# Substitutions in a nanobody against a Nostocales TPR protein

The target is a tetratricopeptide TPR_2 repeat protein from Nostocales.

Target sequence: METANLEQAQVSYNQGLAHLKSGNLDAVIECFREALLLNPNFAEVHNTIGMIQFQIEKYEGAIQLFDNALSMNPNFAEAYNNRGLARSKICHKSEFPKVIEDYTKAIALNPNLVQAYINRADTYKNLTGDNPAAILDYSQVISLDPNCLSAYINRANIYFLSGELEKSLSDLEKVLSLDTDCAEAYCGRGTVRFYLGDVEGAKKDLFKAFDLYKARGNMVYCAFTRSLIMELFRDFEVYKDLFGVESEIAKSKK

Starting nanobody, numbered sequentially rather than by an antibody scheme: EVQLVESGGGLVQPGGSLRLSCAASGFTLSNYWMHWVRQAPGKGLEWIGRIDQIGATFYAPSLKSLVTISRDNSKNTLYLQMNSLRAEDTATYYCVRNDDGSIWGGTQHWGQGTTVTVSS

Folding the sequences together gives this model.
């Protein structure tokens, strides 16, 4: 193995990364091919190709490339994290422990890898239903990155579903202090405020969420928020003002 | 490679029942929150309901007694059962994968849609 070949392989890989940033995918392929010719055991190239496969939703191929990277470098924290994420998209529930194991290994190798805590927390929340474990990992994300909006939103979601309304509210208010246009946070705070008895605050927040979802073109959550308003507020005048549409429920009450 | 393909649409008589299917490929359907939505010609999008990873369902209040969302994990397929169909149920129906298990948001991958026509 020649030192000059390894140095040139690194140069070719770095050129490929620059092309990836600029969107020159044909050039990316050529640079990575050259890097692998010069260094056949270049784990980072396999990992990066795996991430590209992941982005185009070729999850089985992505997993194989992350496996290759890990066979070449068993201490590659990012490859463990990436494999766990790709596995989570397609695995059966009996394999959820393997997904958790990948993230756990990534964290053991790099305790500051924020994305691995996010991914493990998401898996606990969405796949295994281990809400206490999810809260611990989202809290670690917040400790490492206090501006991570998704961690606050997801922790607030768990707090709301467990009836911890004040903790949910606190996290949602933190999101809105960091991003005044976060539709998800307005929707969540409006929901939590309603259950806390702040009906006028809830109304204002839910209408703001609706407008923000509509402005972003998130029509599923725009439609969902309208349904939520109808469920929480059986007040025809509020509904009529927001949507300009009579509902069967409101008609039957009049 | 991620695909959602709805089927089972077509012409149906008022008062009838219909089951729509959404075949998923490239991912495990039960790992995601899934929505059904519809859009009548010239109308805005209407949210029908969702099913989560544990099979819990939530429906739009106006449709709650008329629809049922279910899935068959062995076939990686989502279903929408609709009963007592009316002319206003004429729409294109979509299944939607939510990439995030959040009650309050997420990014979506849309199916191709299937059209149901209820002829009076």
């Amino acid at each position: 193995m020649e030192t000059a070949n390894l140095e040139q392989a690194q140069v070719s890989y770095n050129q490929g990364l620059a092309h990836l940033k600029s969107g020159n995918l044909d050039a990316v392929i050529e640079c990575f091919r050259e890097a692998l010719l010069l260094n056949p055991n270049f784990a980072e190239v396999h990992n990066t190709i795996g991430m590209i496969q992941f982005q185009i939703e070729k999850y089985e191929g992505a997993i194989q490339l992350f496996d290759n990277a890990l066979s070449m470098n068993p201490n590659f924290a990012e490859a463990y994290n990436n494999r766990g994420l790709a596995r989570s998209k397609i695995c059966h529930k009996s394999e959820f422990p393997k997904v958790i194991e990948d993230y756990t290994k990534a964290i053991a190798l790099n305790p500051n890898l924020v994305q691995a805590y996010i991914n493990r927390a998401d898996t606990y929340k969405n796949l295994t239903g281990d809400n206490p474990a999810a809260i611990l990992d989202y809290s670690q994300v917040i400790s490492l990155d206090p501006n991570c909006l998704s961690a606050y939103i997801n922790r607030a979601n768990i707090y709301f579903l467990s009836g911890e309304l004040e903790k949910s509210l606190s996290d949602l208010e933190k999101v809105l202090s960091l991003d005044t246009d976060c539709a998800e946070a307005y929707c969540g705070r409006g929901t939590v405020r309603f259950y806390l008895g702040d009906v006028e605050g809830a109304k204002k927040d839910l209408f703001k969420a609706f407008d923000l979802y509509k402005a972003r073109g998130n029509m599923v959550y725009c439609a969902f928020t309208r349904s939520l308003i109808m469920e929480l507020f059986r007040d025809f005048e509020v509904y009529k003002d927001l949507f300009g549409v009579e509902s069967e429920i409101a008609k039957s009450k009049k | 490679e991620v695909q959602l393909v709805e089927s089972g649409g077509g012409l149906v008589q008022p008062g009838g029942s219909l089951r729509l299917s959404c075949a998923a490929s490239g991912f495990t359907l039960s790992n995601y929150w899934m929505h059904w939505v519809r859009q009548a010609p010239g109308k805005g999008l209407e949210w029908i309901g969702r099913i989560d990873q544990i099979g819990a369902t939530f429906y739009a209040p106006s449709l709650k007694s008329l629809v049922t969302i279910s899935r068959d994990n062995s076939k990686n397929t989502l279903y929408l059962q609709m009963n007592s169909l009316r002319a206003e149920d004429t729409a294109t129906y979509y299944c939607v994968r939510n990439d995030d298990g959040s009650i309050w948001g997420g990014t979506q991958h849309w199916g191709q849609g299937t059209t149901v026509t209820v002829s009076s």

All structures and binding effects here are computed predictions, and experiments might show something different.

1. With tyrosine in place of Phe27 in CDR1 and alanine in place of Ser102 in CDR3, the design ranks about level with the starting nanobody, which stays the baseline. Either ring at position 27 only grazes the target's Lys89 and Ile90. Alanine has no hydroxyl, so position 102 gives up its hydrogen bond to target Asn157 while keeping a backbone bond to target Tyr221. The binder's Arg97 also loses its salt bridge to target Glu57, but new hydrogen bonds link the binder's N-terminus to that glutamate and its Tyr32 to target Lys89. The gains and losses may simply cancel.

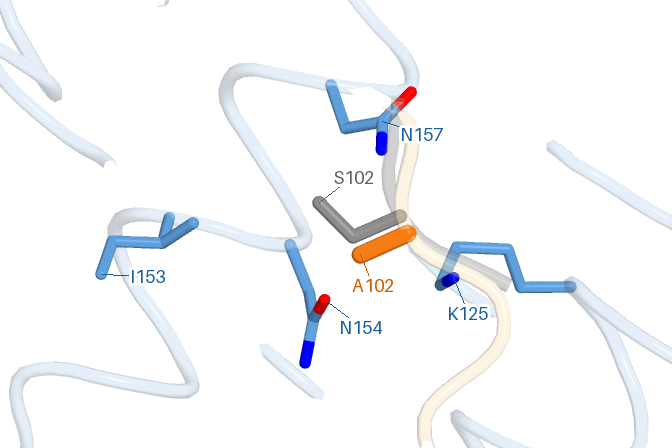
Alanine in place of Ser102 near target Lys125, Ile153, Asn154 and Asn157, with the old side chain gray, the new one orange and the target's residues blue. The close-ups each come from a single predicted structure, whose polar contacts are dashed; the description keeps to bonds found in a majority of the models.

2. Phenylalanine in place of Tyr32 in CDR1 and leucine in place of Ile54 in CDR2 give a design that ranks higher and becomes the baseline. Phe32 lies against target Lys89 as the tyrosine did, so that contact seems to need only the ring, a reasonable partner for lysine's aliphatic stem. Neither residue at position 54 holds a consistent contact in this comparison. In the framework, Pro61 gains packing against target Ser227 and Met230, while Leu45 loses a backbone hydrogen bond to target Arg226. These changes do not clearly explain the gain, and neither substitution can be credited alone.

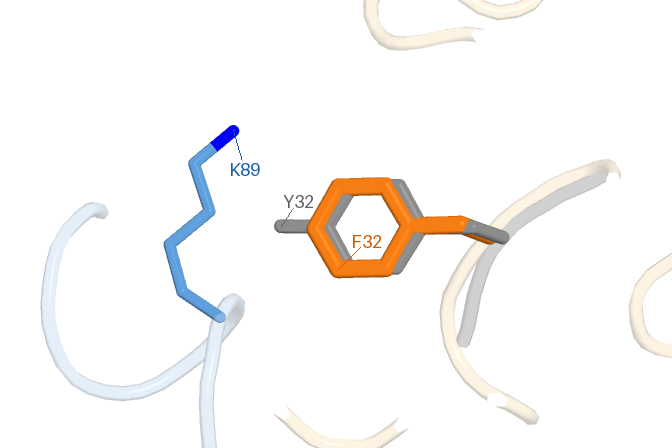
Phenylalanine in place of Tyr32, beside target Lys89.

3. This design has histidine in place of Gly101 and valine in place of Trp104, both in CDR3, and it ranks far lower than the baseline. Trp104 nestles among the target's helices, touching Ala156, Asn157, Phe160, Leu172, Glu184, Cys187 and Gly188, with a backbone hydrogen bond to target Tyr213. The much smaller valine meets only the target's Glu184, Tyr213 and Tyr221, and the neighbouring binder residue Ile103 comes off target Phe160. His101 trades glycine's backbone bond to target Lys125 for a hydrogen bond to target Asn126. The vacated tryptophan pocket is the likely problem, though the histidine may contribute.

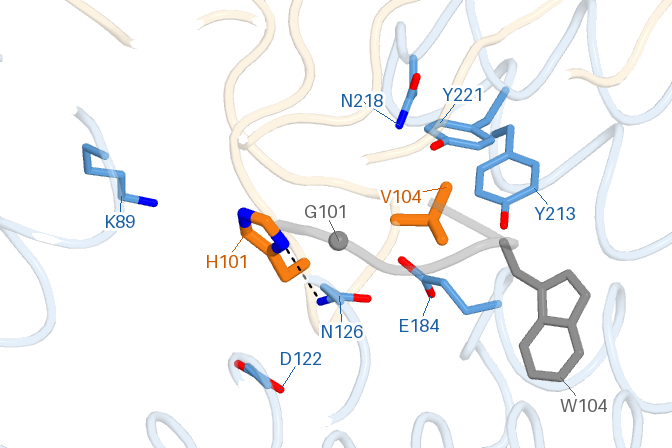
Valine in place of Trp104 and histidine in place of Gly101, with the old binder overlaid on the new pose, near target Asn126, Glu184, Tyr213 and Tyr221.

4. At the same positions, serine in place of Gly101 with phenylalanine in place of Trp104 ranks lower. Serine preserves the backbone bond to target Lys125. Phenylalanine keeps the backbone bond to target Tyr213 and still touches the target's Asn157, Glu184 and Gly188, but no longer packs against Ala156, Phe160, Leu172 or Cys187. A single ring appears to fill only part of the space that the indole occupies, although its effect cannot be separated from the serine's.

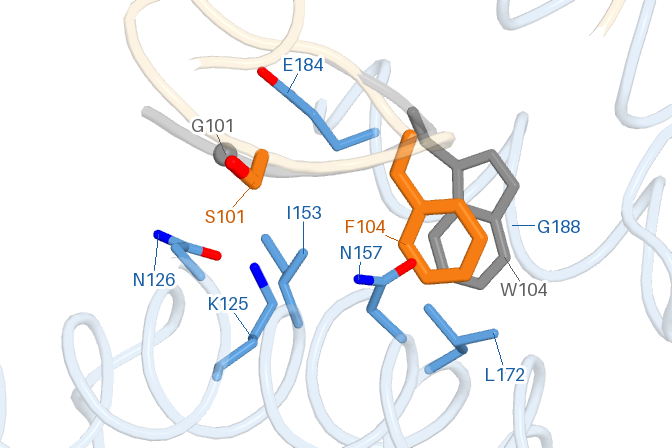
Phenylalanine in place of Trp104 and serine in place of Gly101, with target Lys125, Asn157, Leu172, Glu184 and Gly188.

5. Glycine in place of Ala56 in CDR2, together with phenylalanine in place of Gln108 in CDR3, leaves the ranking essentially unchanged, and design 2 remains the baseline. Position 56 has no lasting contact with the target in either form. Gln108 rests on target Val220, and the phenyl ring extends that contact to target Tyr221. Meanwhile the binder's His35 and Val37 lose their hold on Val220, and its Trp47 leaves target Ser227. The ring seems to gain its packing at the expense of other binder residues.

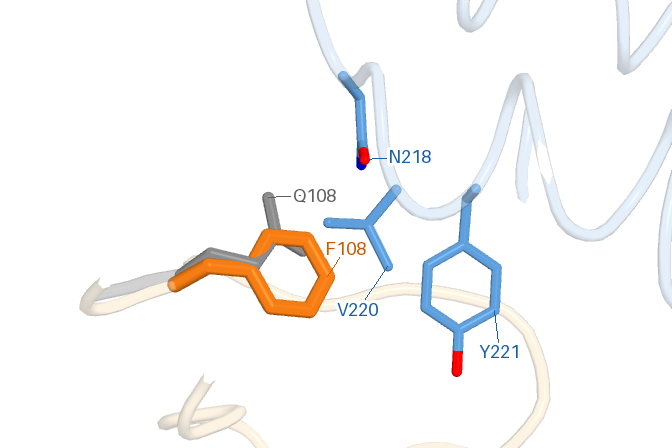
Phenylalanine in place of Gln108, near target Asn218, Val220 and Tyr221.

6. A single substitution, glycine in place of Asp100 in CDR3, ranks higher and is carried into the new baseline. The aspartate only brushes target Asn126, and the glycine makes no stable contact. Elsewhere the binder's Gln53 loses its hydrogen bond to the Asn126 backbone, its Pro61 leaves target Ser227 and Met230, and its Asp99 comes near the like-charged target Glu57. None of this accounts for an improvement. Glycine may let the loop bend more comfortably, or it may help to remove a charge that has no partner on the target.

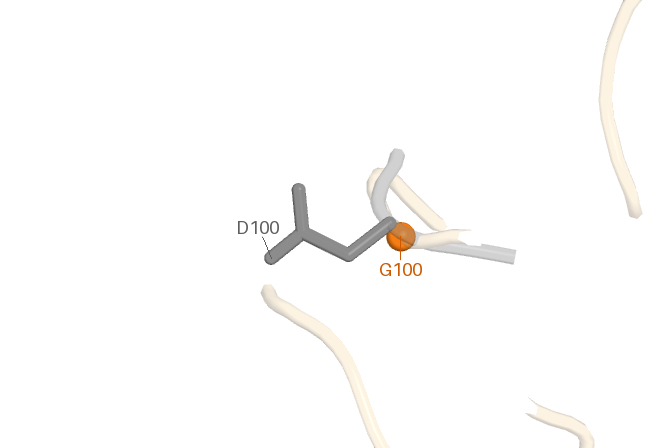
Glycine in place of Asp100, with no target residue near enough to be drawn.

7. Glycine in place of Ala56 and phenylalanine in place of Gln108 return on the Gly100 baseline, and here the design ranks lower. Position 56 still has no steady partner, and Phe108 again spans the target's Val220 and Tyr221. The binder's Val37 and Val96 come away from Val220, and its Gly106 loses a backbone bond to target Asn218, although binder Gln53 and Ser102 gain hydrogen bonds. A pair that is neutral in one background can thus be costly in another, perhaps because Gly100 changes how CDR3 sits.

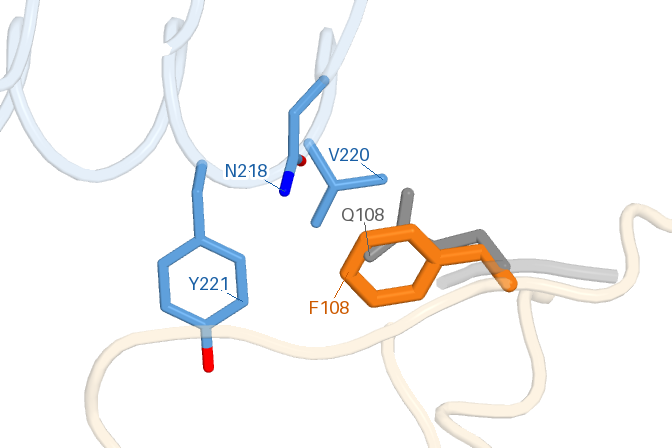
Phenylalanine in place of Gln108 in the Gly100 background, with target Asn218, Val220 and Tyr221.

8. Tyrosine in place of Gln108, on its own, ranks lower than the baseline. Like phenylalanine, it touches both Val220 and Tyr221 of the target, while the binder's His35 and Val37 lose Val220 and its Leu45 loses target Ala223. New contacts from binder Phe58 to target Phe224 and from binder Asn98 to target Tyr221 apparently do not compensate. Val37 parts from Val220 in each design with a ring at position 108, which suggests that the ring disturbs the packing around this target valine, at a cost that depends on the background.

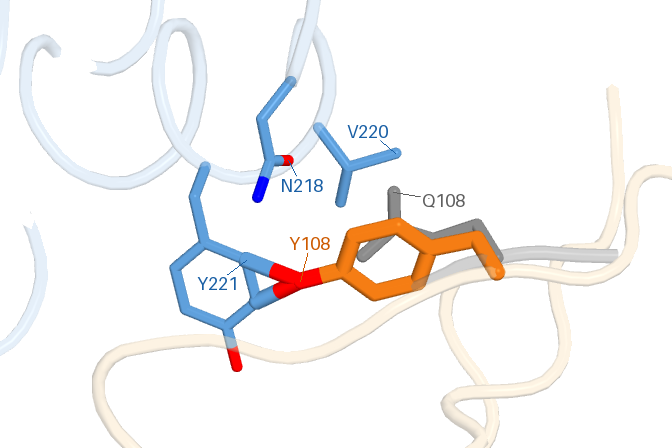
Tyrosine in place of Gln108, beside target Asn218, Val220 and Tyr221.

9. With leucine in place of Gly26 in CDR1 and arginine in place of Gly105 in CDR3, the design ranks far lower. Position 26 only skims the target's Tyr59 and Ile90 either way. Gly105 has just a light touch on target Glu184 and Tyr221, whereas arginine packs against target Ile153 and Glu184 and makes a backbone bond to Tyr221, without forming a salt bridge to the glutamate. Other hydrogen bonds appear along CDR3, but the binder's Ile103 loses its backbone bond to target Asn157, and its His35 leaves Tyr221. A long side chain next to Trp104 may shift the loop, though Leu26 could share the blame.

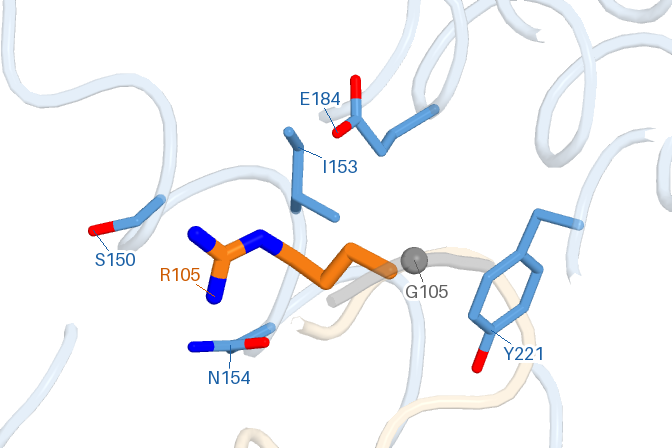
Arginine in place of Gly105, among target Ser150, Ile153, Asn154, Glu184 and Tyr221.

10. Tyrosine in place of Phe32, which restores the starting residue, is paired with phenylalanine in place of Trp104, and the result ranks far lower. Phe104 shows the same reduced footprint as in design 4, and the binder's Ile103 loses both its backbone bond to target Asn157 and its packing against target Leu161. Tyr32 now makes only glancing contact with target Tyr59 and Lys89. An underfilled pocket is again a plausible cause, and the steeper drop could reflect the tyrosine or the different background.

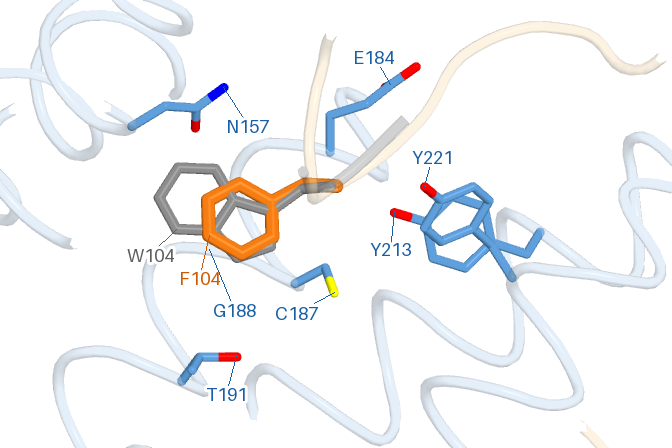
Phenylalanine in place of Trp104, with target Asn157, Glu184, Cys187, Gly188 and Tyr213.

11. The design with only alanine in place of Gly105 ranks lower. Alanine packs against target Glu184 and gains a backbone bond to target Tyr221, which also picks up hydrogen bonds from the binder's Asn98 and Ser102. As with arginine, however, binder Ile103 loses its backbone bond to target Asn157, and here binder Gln53 also leaves target Leu127. Since one methyl group is enough to do this, the loop probably depends on glycine's small size or backbone freedom at this position.

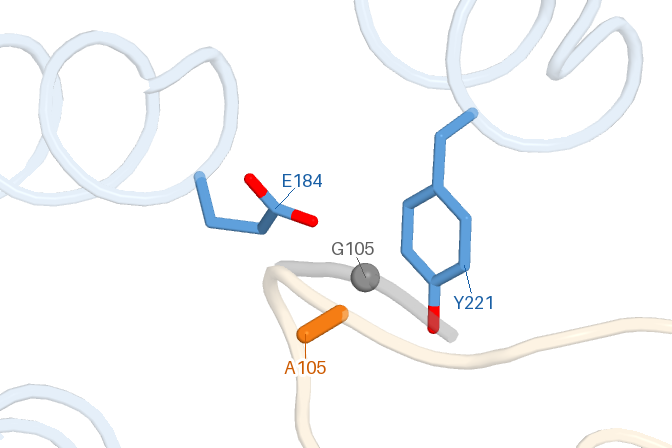
Alanine in place of Gly105, next to target Glu184 and Tyr221.

12. Proline in place of Phe32 and tyrosine in place of Gly101 produce a design that ranks far lower. Proline gives up the ring's contact with target Lys89, and its constrained backbone may also distort CDR1. Gly101 only lightly touches target Lys125 and Asn154 in this baseline, whereas Tyr101 makes a backbone bond to Lys125 and lies against target Asn126. The binder's Gln53 also gains hydrogen bonds to the backbones of Lys125 and Asn126. The lost contact points toward the proline, but a bulky residue at 101 may carry its own cost.

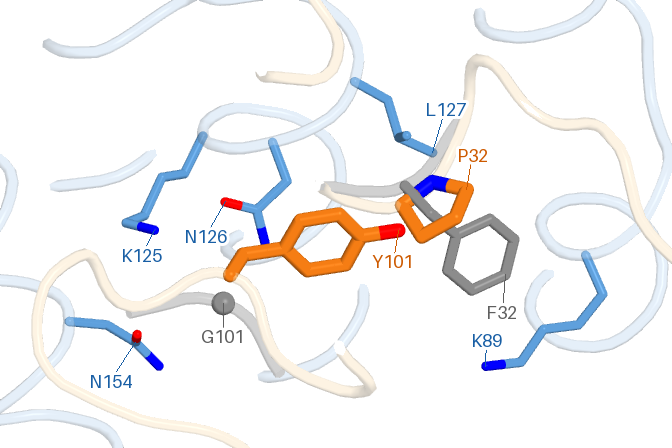
Tyrosine in place of Gly101 and proline in place of Phe32, with target Lys89, Lys125, Asn126, Leu127 and Asn154.

13. Carrying phenylalanine in place of Trp33 in CDR1 and glycine in place of Ala56 in CDR2, this design ranks higher and takes over as the baseline. Trp33 has no consistent target contact, Phe33 just reaches target Tyr221, and position 56 stays without a partner. The binder's Phe58 gains packing against target Phe224. The smaller residues may let this face of the nanobody settle against the target, but the direct contacts explain little. Gly56 never appears alone, so the credit stays with the pair.

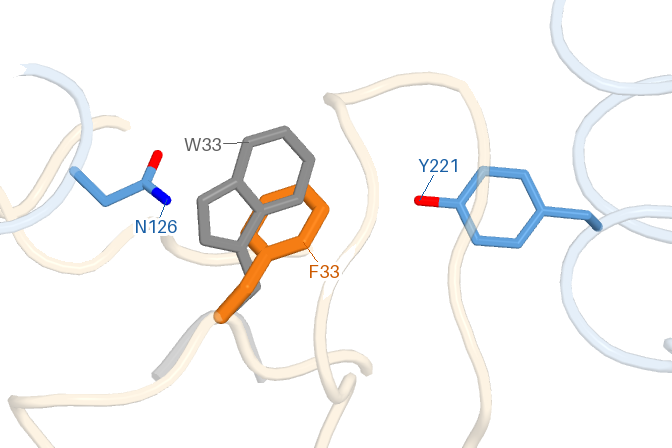
Phenylalanine in place of Trp33, with target Asn126 and Tyr221.

14. Threonine in place of Trp104, with nothing else changed, ranks far lower. This short, polar side chain loses the indole's packing among the helices and only grazes the target's Ile153, Glu184 and Tyr221. The backbone bond to target Tyr213 goes too. The binder's Ser102 and Ile103 lose contacts with target Asn157, and Ile103 comes off target Phe160. This design isolates position 104, and it suggests that tryptophan both fills the pocket and holds its neighbours in place.

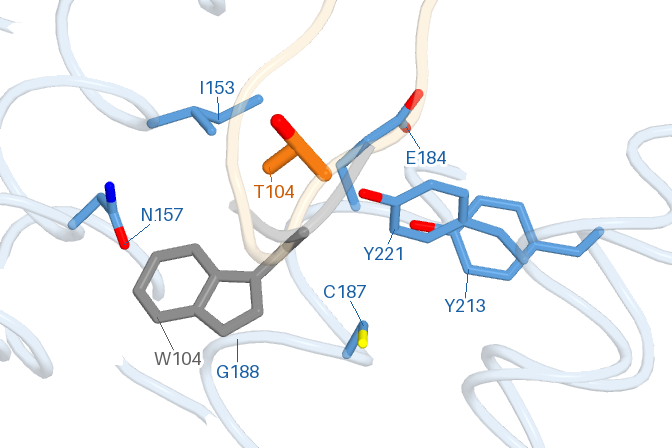
Threonine in place of Trp104, with target Ile153, Asn157, Glu184, Tyr213 and Tyr221.

The best overall is design 13, which carries Phe32, Phe33, Leu54, Gly56 and Gly100. It ranks far higher than the starting nanobody, and its interface is predicted with confidence.

Final sequence: EVQLVESGGGLVQPGGSLRLSCAASGFTLSNFFMHWVRQAPGKGLEWIGRIDQLGGTFYAPSLKSLVTISRDNSKNTLYLQMNSLRAEDTATYYCVRNDGGSIWGGTQHWGQGTTVTVSS

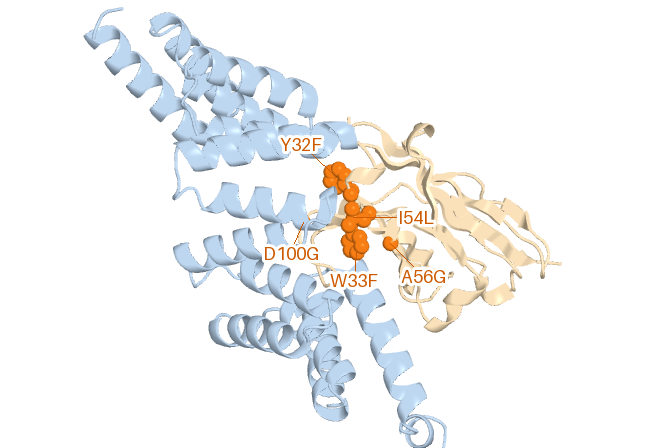
The whole final complex, with the target pale blue, the binder pale orange and the side chains that differ from the start as orange spheres.

Against this target, the predictions favor a binder anchored by the tip of CDR3. Position 104 needs tryptophan's large, flat ring system in the pocket lined by target Ala156, Phe160, Leu172, Cys187 and Gly188. Beside it, the binder's hydrophobic Ile103 covers target Phe160 and Leu161 and bonds through its backbone to target Asn157, and glycine is preferred at position 105.

Around that anchor, the binder's His35, Val37, Val96, Gln108 and Trp110 enclose target Val220, while its nonpolar Leu45, Trp47 and Phe58 cover target Met219, Ala223 and Phe224. In CDR1, the small polar Thr28 and Asn31 hydrogen-bond to the target backbone from Ser88 to Cys91, and Phe32 lays a ring against target Lys89. Most of these positions are never varied, so their roles rest on the modelled contacts alone.

The gains in predicted binding come from modest substitutions at the margins of the interface: glycine at 100, Phe32 with Leu54, and Phe33 with Gly56. The predictions argue against a smaller residue at 104, a side chain at 105, an aromatic ring at 108 once Gly100 is present, and proline at 32 combined with tyrosine at 101. They give little reward to a new contact that comes with looser packing around target Val220 or a weaker hold by the CDR3 tip.